# Variants of an antibody Fv against a Hyphomicrobiales carrier domain-containing protein

The starting design is an antibody Fv that sits across helices and loops of a carrier domain-containing protein from Hyphomicrobiales. None of these binders has been made or assayed, and all structures and outcomes are computed.

Target: MGDLNADEAVLVKRLVEIIATEGLVHPQRLDPGASLEADLGLSLDDLTLIGNAVEREFDCDMVPDDEMEACRSVRQLVDLIVGRIAAKSASEPSQGGGFGKPPG

Starting design: VH: QVQLQQSGPRLVRPSQTLSLTCAISGDSISSSYVDWSWIRQSPSRGLEWLGRTFYSSRWQNEYAVSVKSRITVNPDTSRNQFTLQLNSVTPEDTALYYCARKLDDDGAEAFDYWGQGTLVTVSS VL: QSALTQPASVSGSPGQSITISCTGTSSDIGGYNSVTWYQQHPDKAPKVLLYFVSNRASGVSSRFSGSKSGNTASLTISGLQAEDQADYHCSSGDGFTASVFGGGTKLTVL

Predicted complex (target, then binder):
């Protein structure tokens, strides 16, 4: 049974909630194609707050600021974060506080 | 300047694997702000998005629920191309297949470049 | 069984205006501004006309306009010309997981 899409859908829904909460944006405005700055008015400070909230909730600290700042749309931001969380899960066999490197 | 050139067989027997290739020129498969999709078109279903591959933090895939159990989309960065494999085909998979780039630049999401299309017939 | 409903065909005479509808649900068209319209001439791939409901793609005539009300997006073509005879497709986001298309509309210019 491949439940990966279901797990990702739950994750995406939660990320949209975090973006709405930290960015002070109504969830209905978080269209995947909406521009973070032009449409939603999200600042670099807002992106930092979003990143911090993601780090706290998912124990993920590997989303570099320059990659967050390069996102232009909500979809790009969500895709970046999902990719980082998925990469951590695939490569981290223990809770040793970093992204480990056992071979997959 | 971006061009997508498709190749692959046009006749596939039932139960076999449909395989198509999309070669990219004028852009890189690893470019930011885009994904690389397969879309098919038939008289009965119109345009149908099948799946995509894209790079964001890692290579990722997304597939339409209707074909998820049978589809694979693979990037090939060394050849700047991506492929479609659709397993266990039936005559209902007969369609005009397109590869397409989906742009997500400054919030604009659109399939802005398409391949020339490949009419694939699934018949015994 | 397309996720978005379009009329199968519409027709008009040169110089007239016509409107093509695209109806979905609150999870796609009604909830998001990711509606895109494509024009497809025979034996050619679709070409972007409008994105974000109403923004014209580069090089697209101002005769093409778009709007959305509730769960229905609309493409309006004013000053119909013979070259407008084509198939027209709408698409929308549906959350973050997939794009969905309408069934397509064949426009005949009489």
């Amino acid at each position: 049974m491949g439940d990966l899409n279901a797990d990702e859908a739950v994750l995406v829904k939660r990320l949209v909630e975090i973006i709405a909460t930290e960015g002070l944006v109504h969830p209905q405005r978080l269209d995947p194609g909406a521009s973070l700055e032009a449409d939603l008015g999200l600042s670099l400070d807002d992106l930092t707050l979003i990143g911090n909230a993601v780090e706290r909730e998912f124990d993920c600290d590997m989303v570099p600021d320059d990659e967050m700042e390069a996102c232009r749309s909500v979809r790009q931001l969500v895709d970046l974060i999902v990719g980082r969380i998925a990469a951590k899960s695939a490569s981290e066999p223990s809770q040793g506080g970093g992204f480990g490197k056992p071979p997959g | 300047q971006v061009q997508l050139q498709q190749s692959g067989p046009r006749l596939v027997r039932p139960s076999q694997t449909l395989s198509l290739t999309c070669a990219i020129s004028g852009d890189s498969i690893s470019s930011s702000y885009v994904d690389w999709s397969w879309i098919r078109q038939s008289p009965s279903r119109g345009l149908e998005w099948l799946g995509r591959t894209f790079y964001s933090s890692r290579w990722q895939n997304e597939y339409a629920v209707s074909v998820k159990s049978r589809i694979t989309v693979n990037p090939d960065t060394s050849r700047n191309q991506f492929t479609l494999q659709l397993n266990s085909v039936t005559p209902e998979d007969t369609a005009l297949y397109y590869c397409a780039r989906k742009l997500d630049d400054d919030g604009a999401e659109a399939f802005d470049y398409w391949g020339q299309g490949t009419l694939v017939t699934v018949s015994s | 069984q397309s996720a978005l409903t379009q009329p199968a065909s519409v027709s008009g005479s040169p110089g007239q205006s016509i409107t093509i509808s695209c109806t979905g649900t609150s999870s796609d068209i009604g909830g998001y501004n990711s509606v895109t319209w494509y024009q497809q001439h025979p034996d050619k791939a679709p070409k972007v006309l409008l994105y974000f409901v109403s923004n014209r793609a580069s090089g697209v005539s101002s005769r093409f306009s778009g709007s959305k009300s509730g769960n229905t997006a609309s493409l309006t073509i004013s000053g119909l010309q013979a070259e407008d005879q084509a198939d027209y497709h709408c698409s929308s986001g549906d959350g973050f997981t997939a794009s969905v298309f309408g069934g397509g509309t064949k426009l005949t210019v009489l």

Numbering is sequential along each chain. The heavy chain mainly covers target Ala70 to Ala87, forming salt bridges from heavy Arg52, Asp105 and Glu109 to target Asp79, Arg72 and Arg75, respectively. Light CDR1 meets the target loop at Asp31 and Pro32, and light Phe96 rests on a largely hydrophobic patch that includes target Val12, Val16, Val74 and Val78. Each variant is built on and compared with the working design, the best so far.

## 1. Heavy 33 and light 32

Tryptophan in place of both heavy Tyr33 and light Tyr32 is predicted to impair binding. Heavy Tyr33 hydrogen-bonds to the backbone of target Ala70 and lies against target Arg72 and Gln76, while light Tyr32 covers target Asp31 and Pro32. The variant cannot be placed reliably, so its contacts offer no explanation.

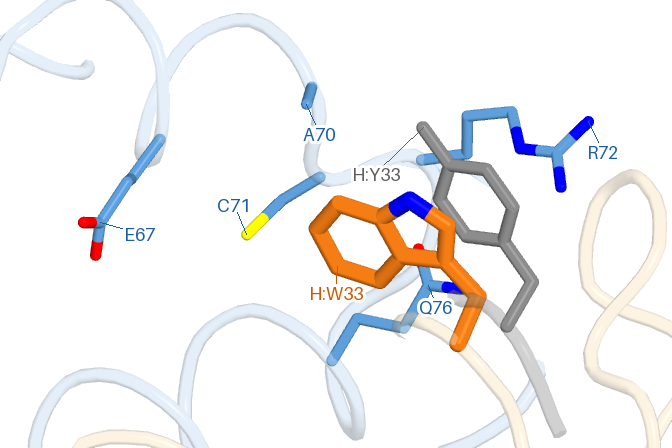
Tryptophan (new side chain, orange) in place of heavy Tyr33 (old, gray), with target residues including Ala70, Arg72 and Gln76 (blue). Each close-up shows one of several predicted models, with close polar atoms joined by dashes; only those that persist from model to model count as bonds in the text.

## 2. Heavy 33 and 109

Glycine in place of heavy Tyr33, with leucine in place of heavy Glu109, leaves predicted binding about the same. The glycine only grazes target Gln76. The leucine trades a salt bridge to target Arg75 for packing against target Pro32, Gly33 and Arg75. Heavy Asp35 now pairs with that arginine, which may compensate.

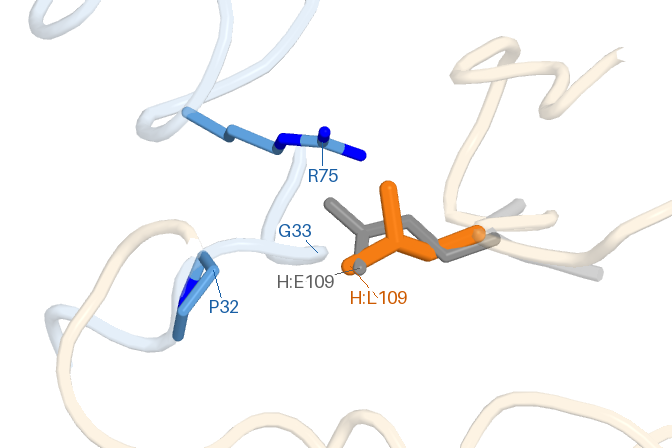
Leucine in place of heavy Glu109, with target Pro32, Gly33 and Arg75.

## 3. Heavy 33 and light 33

The variant with threonine in place of heavy Tyr33 and valine in place of light Asn33 is inferior by the score. In the working design, the asparagine's backbone hydrogen-bonds to target Asp31. The new complex is too uncertain to show what becomes of that bond or which replacement is responsible.

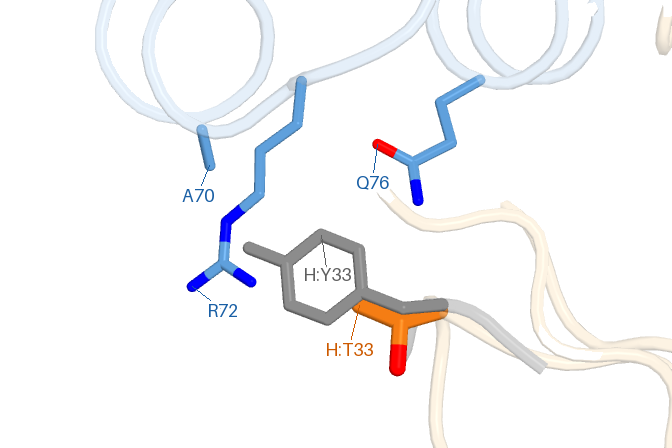
Threonine in place of heavy Tyr33, overlaid on the working design's pose, with target Ala70, Arg72 and Gln76.

## 4. Heavy 33 and 107

With serine in place of heavy Tyr33 and alanine in place of heavy Gly107, the score hardly moves. The serine loses the bond to target Ala70 and only brushes target Arg72 and Gln76. The alanine turns a faint contact with target Gly33 into a hydrogen bond between backbones, possibly offsetting the loss.

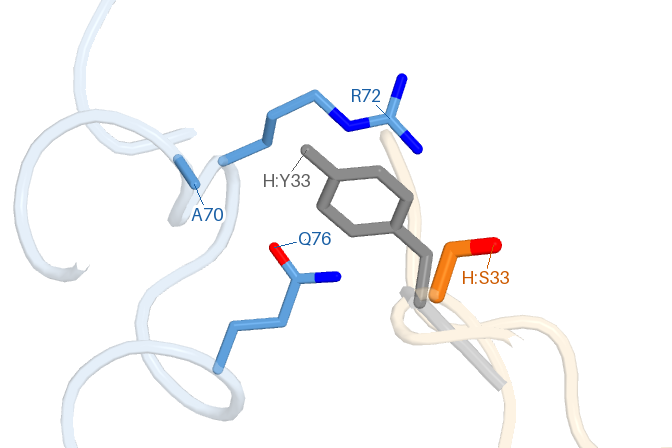
Serine in place of heavy Tyr33, with target Ala70, Arg72 and Gln76.

## 5. Light 93 and 99

Alanine in place of light Gly93 and tryptophan in place of light Ser99 are together predicted to stabilize the complex, and both enter the working design. Neither original residue touches the target consistently. The alanine just reaches target Pro32 and Arg75, and the tryptophan lies against that arginine. Aromatic rings suit arginine's flat, charged group, a plausible source of the gain, although neither replacement is isolated.

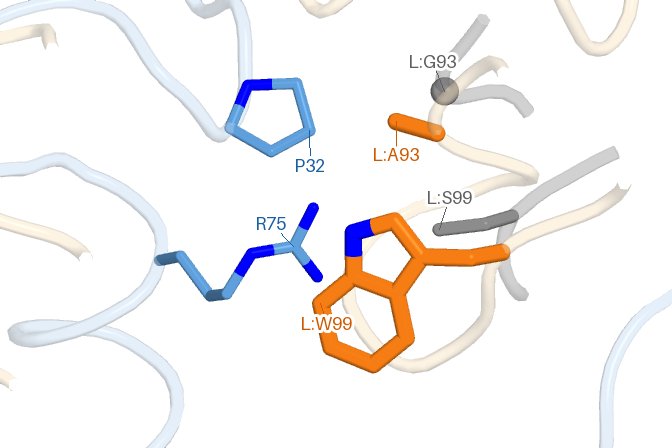
Alanine in place of light Gly93 and tryptophan in place of light Ser99, with target Pro32 and Arg75.

## 6. Heavy 33 and light 94

Glycine in place of heavy Tyr33 and glutamate in place of light Asp94 make little difference to predicted binding. The tyrosine's packing and its hydrogen bonds, here to target Ala70 and Arg72, give way to a marginal contact with target Gln76. Neither acid at light 94 engages the target steadily, so the tyrosine appears to contribute less than its contacts suggest.

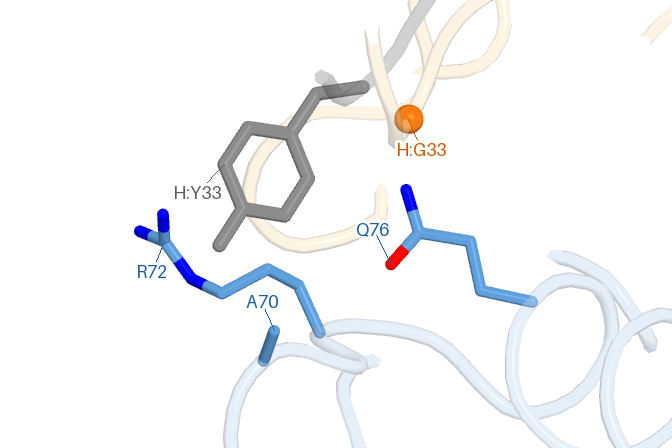
Glycine in place of heavy Tyr33, with target Ala70, Arg72 and Gln76.

## 7. Heavy 102 and 106

Phenylalanine in place of heavy Lys102, with serine in place of heavy Asp106, is predicted to improve binding, and both are carried forward. Where the lysine holds a positive charge near target Arg75, the phenylalanine packs against it, and heavy Asp104 gains a salt bridge to the same arginine. The serine gives up a hydrogen bond to target Ser35 and skims target Arg72. Light Phe96 loses a backbone bond to target Arg75 but reaches target Leu30. Relief of charge repulsion is a likely contributor, though the serine may share the credit.

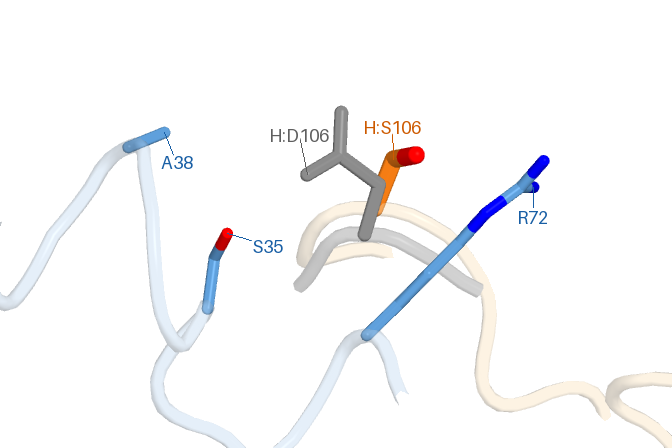
Serine in place of heavy Asp106, with target Ser35, Ala38 and Arg72.

## 8. Heavy 58 and 106

The variant with leucine in place of heavy Arg58 and glycine in place of heavy Ser106 is superior by the score and becomes the working design. The arginine's packing against target Ala87 gives way to slight contact with target Gly83 and Ala87. The glycine grazes target Gly33, Ser35, Arg72 and Ser73, and heavy Asp105 loses its salt bridge to target Arg72. These contacts do not explain the gain.

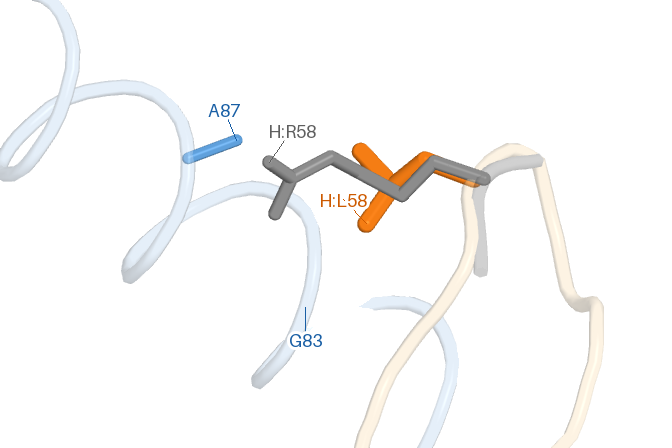
Leucine in place of heavy Arg58, with target Gly83 and Ala87.

## 9. Heavy 33 and 104

Glycine in place of heavy Tyr33, with isoleucine in place of heavy Asp104, is predicted to destabilize the complex greatly. The aspartate bonds to target Ser73, Arg75 and Gln76, whereas isoleucine merely rests against the last two. Heavy Phe102 also loses its packing with target Arg75. The glycine sheds the tyrosine's contacts, but since variants 2 and 6 tolerate that, the isoleucine is the likelier cause.

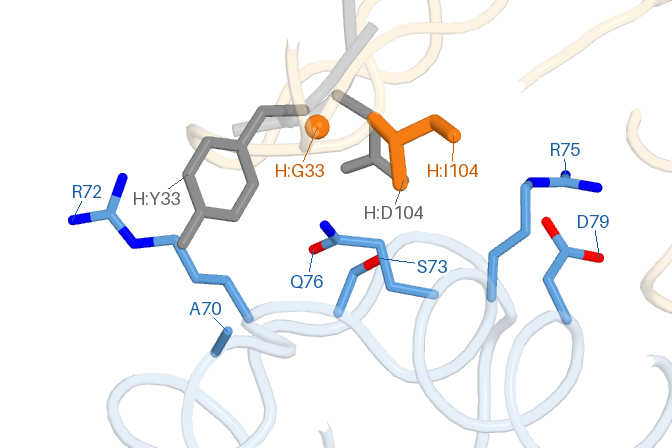
Isoleucine in place of heavy Asp104 and glycine in place of heavy Tyr33, with target Ala70, Arg72, Ser73, Arg75 and Gln76.

## 10. Heavy 104 and light 99

With glutamine in place of heavy Asp104 and aspartate in place of light Trp99, the variant is far inferior by the score. Glutamine keeps the contacts with target Gln76 but loses the hydrogen bond to target Ser73 and the salt bridge to target Arg75. Light Asp99 supplies another bridge to that arginine at the cost of aromatic packing. This suggests that the placement of the arginine's partners matters as well as their charge.

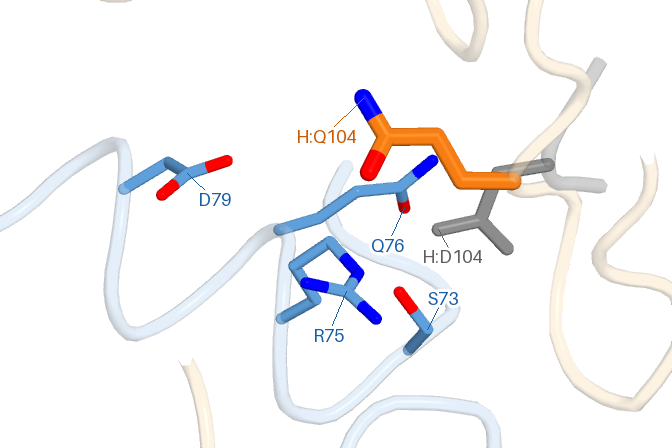
Glutamine in place of heavy Asp104, with target Ser73, Arg75, Gln76 and Asp79.

## 11. Heavy 33 and 109

Glycine in place of both heavy Tyr33 and heavy Glu109 is predicted to impair binding. Most of the tyrosine's contacts and the glutamate's salt bridge to target Arg75 disappear, although heavy Gly106 and Ala108 gain backbone bonds to target Ser35 and Gly33. Unlike the leucine of variant 2, heavy Gly109 offers no packing in return, which may account for the difference.

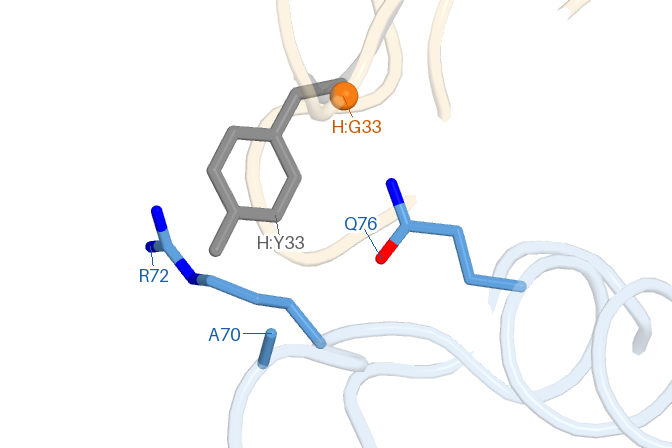
Glycine in place of heavy Tyr33, with target Ala70, Arg72 and Gln76.

## 12. Heavy 58 and light 34

Isoleucine in place of heavy Leu58 and aspartate in place of light Ser34 leave the score essentially level, and neither is kept. The isoleucine sits more closely against target Gly83 and Ala87. The aspartate gains a salt bridge to target Arg75 and packing with target Pro32, but exchanges the serine's hydrogen bonds to target Asp31 for a close approach of like charges. The effects may cancel.

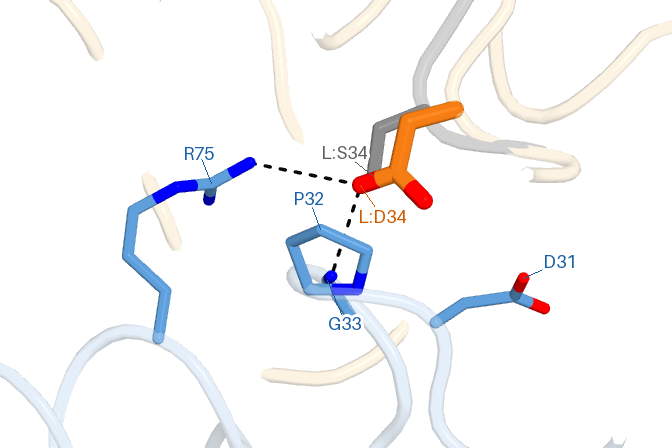
Aspartate in place of light Ser34, with target Asp31, Pro32, Gly33 and Arg75.

## 13. Heavy 60 and 104

Asparagine in place of heavy Gln60, with leucine in place of heavy Asp104, is predicted to destabilize the complex. The shorter amide loses the hydrogen bonds to the target backbone at Asp79 and Gly83. Leucine lies against target Arg75 and Gln76 but lacks the aspartate's salt bridge and its bond to target Ser73, and heavy Phe102 again loses its packing. Either replacement could be responsible.

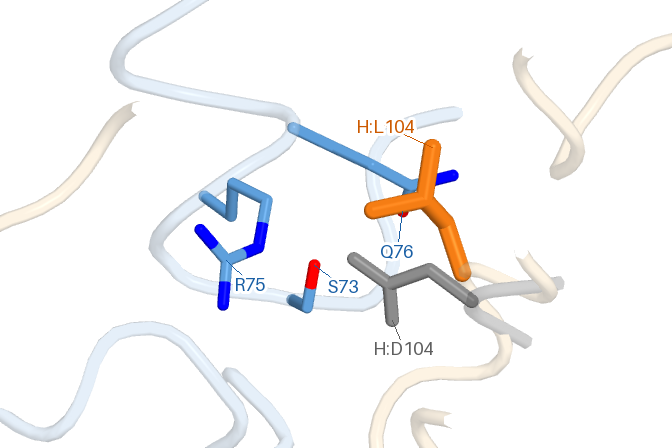
Leucine in place of heavy Asp104, with target Ser73, Arg75 and Gln76.

## 14. Heavy 54 and 56

Tyrosine in place of heavy Phe54 and glutamine in place of heavy Ser56 give a variant that is inferior by the score. Either ring rests on target Asp79. The glutamine bonds to the target backbone at Gln76 and Leu80, where serine scarcely reaches. However, heavy Gln60 loses its bond to target Asp79 and its packing with target Gly83, which may outweigh those additions.

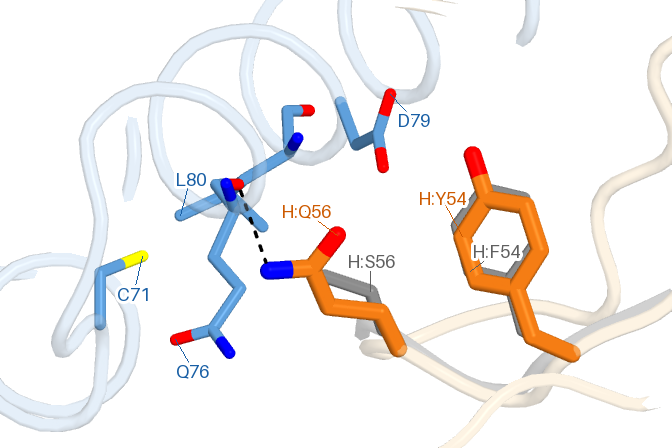
Glutamine in place of heavy Ser56 and tyrosine in place of heavy Phe54, with target Gln76, Asp79 and Leu80.

## 15. Heavy 33 and 60

Glycine in place of heavy Tyr33, with phenylalanine in place of heavy Gln60, is predicted to impair binding severely. The glycine again only brushes target Gln76. The ring lies against target Gly83 and Arg84 but cannot make glutamine's hydrogen bonds to the target backbone. Given the earlier tolerance of heavy Gly33, their loss probably matters more.

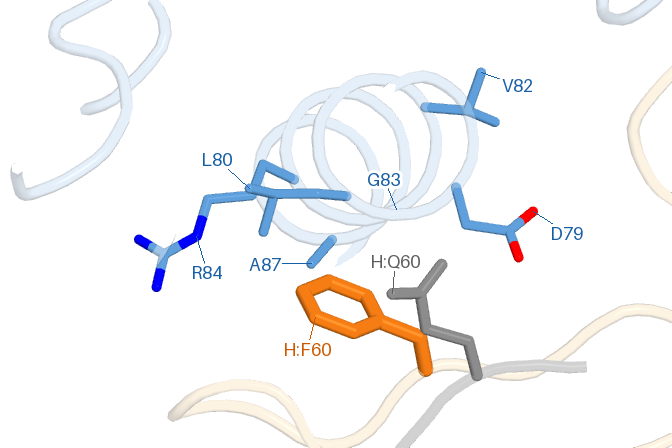
Phenylalanine in place of heavy Gln60, with target Asp79, Gly83 and Arg84.

## 16. Light 34 and 96

The variant with tyrosine in place of light Ser34 and serine in place of light Phe96 is far inferior by the score. The original serine hydrogen-bonds to target Asp31 and Gly33, and the phenylalanine covers the target's valine-rich patch. No dependable structure emerges, so lost hydrophobic contact and crowding at the loop remain conjectures.

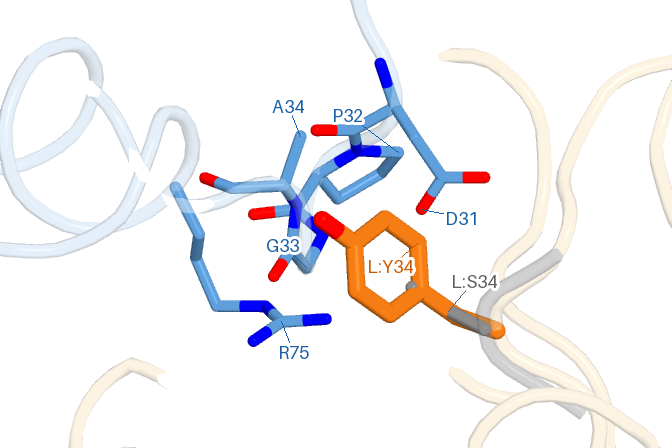
Tyrosine in place of light Ser34, overlaid on the working design's pose, with target Asp31, Pro32, Gly33 and Arg75.

## 17. Heavy 106 and light 95

Glutamate in place of heavy Gly106 and alanine in place of light Gly95 are together predicted to destabilize the complex. Both glycines touch the target only lightly. The glutamate and heavy Asp105 gain salt bridges to target Arg72, and the alanine grazes target Val12. Light Trp99, however, loses its packing against target Arg75, which may be worth more than the new bridges.

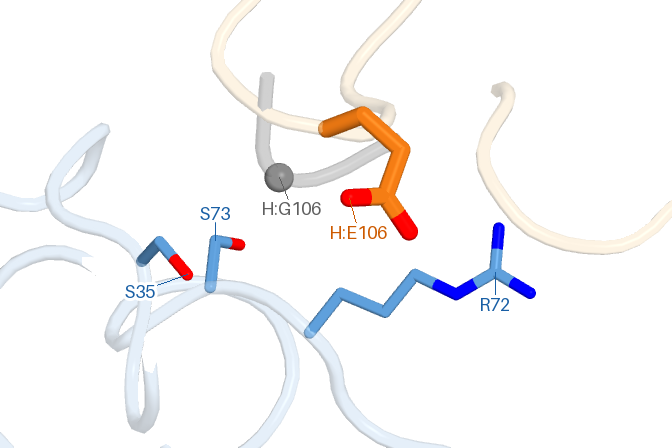
Glutamate in place of heavy Gly106, with target Ser35, Arg72 and Ser73.

## The final design

Variant 8 is the best overall and is far superior to the start by the score, with a confidently modelled interface. It carries heavy Leu58, Phe102 and Gly106, and light Ala93 and Trp99.

Final design: VH: QVQLQQSGPRLVRPSQTLSLTCAISGDSISSSYVDWSWIRQSPSRGLEWLGRTFYSSLWQNEYAVSVKSRITVNPDTSRNQFTLQLNSVTPEDTALYYCARFLDDGGAEAFDYWGQGTLVTVSS VL: QSALTQPASVSGSPGQSITISCTGTSSDIGGYNSVTWYQQHPDKAPKVLLYFVSNRASGVSSRFSGSKSGNTASLTISGLQAEDQADYHCSSADGFTAWVFGGGTKLTVL

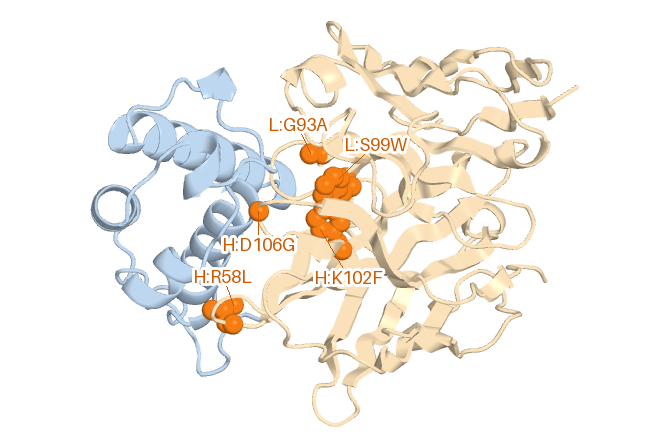
The final complex, with the target pale blue, the binder pale orange and side chains that differ from the start as orange spheres.

## What the target wants from a binder

The predictions favor surrounding target Arg75 with aromatic side chains at heavy 102 and light 99 and an aspartate at heavy 104, which also reaches target Ser73. Heavy 109 appears to need a side chain that engages this arginine, by either charge or packing. Elsewhere, they favor glutamine at heavy 60 to hydrogen-bond the target's helical backbone, a large hydrophobic residue at light 96 over the valine-rich patch, and a small polar residue at light 34. Glycine suits heavy 106, while heavy 33 can tolerate glycine or serine. Because the replacements come in pairs, these assignments are inferences.

The predictions argue against a positive charge beside target Arg75, uncharged residues at heavy 104, and new polar contacts that come at the expense of heavy Gln60's bonds or the aromatic packing around target Arg75.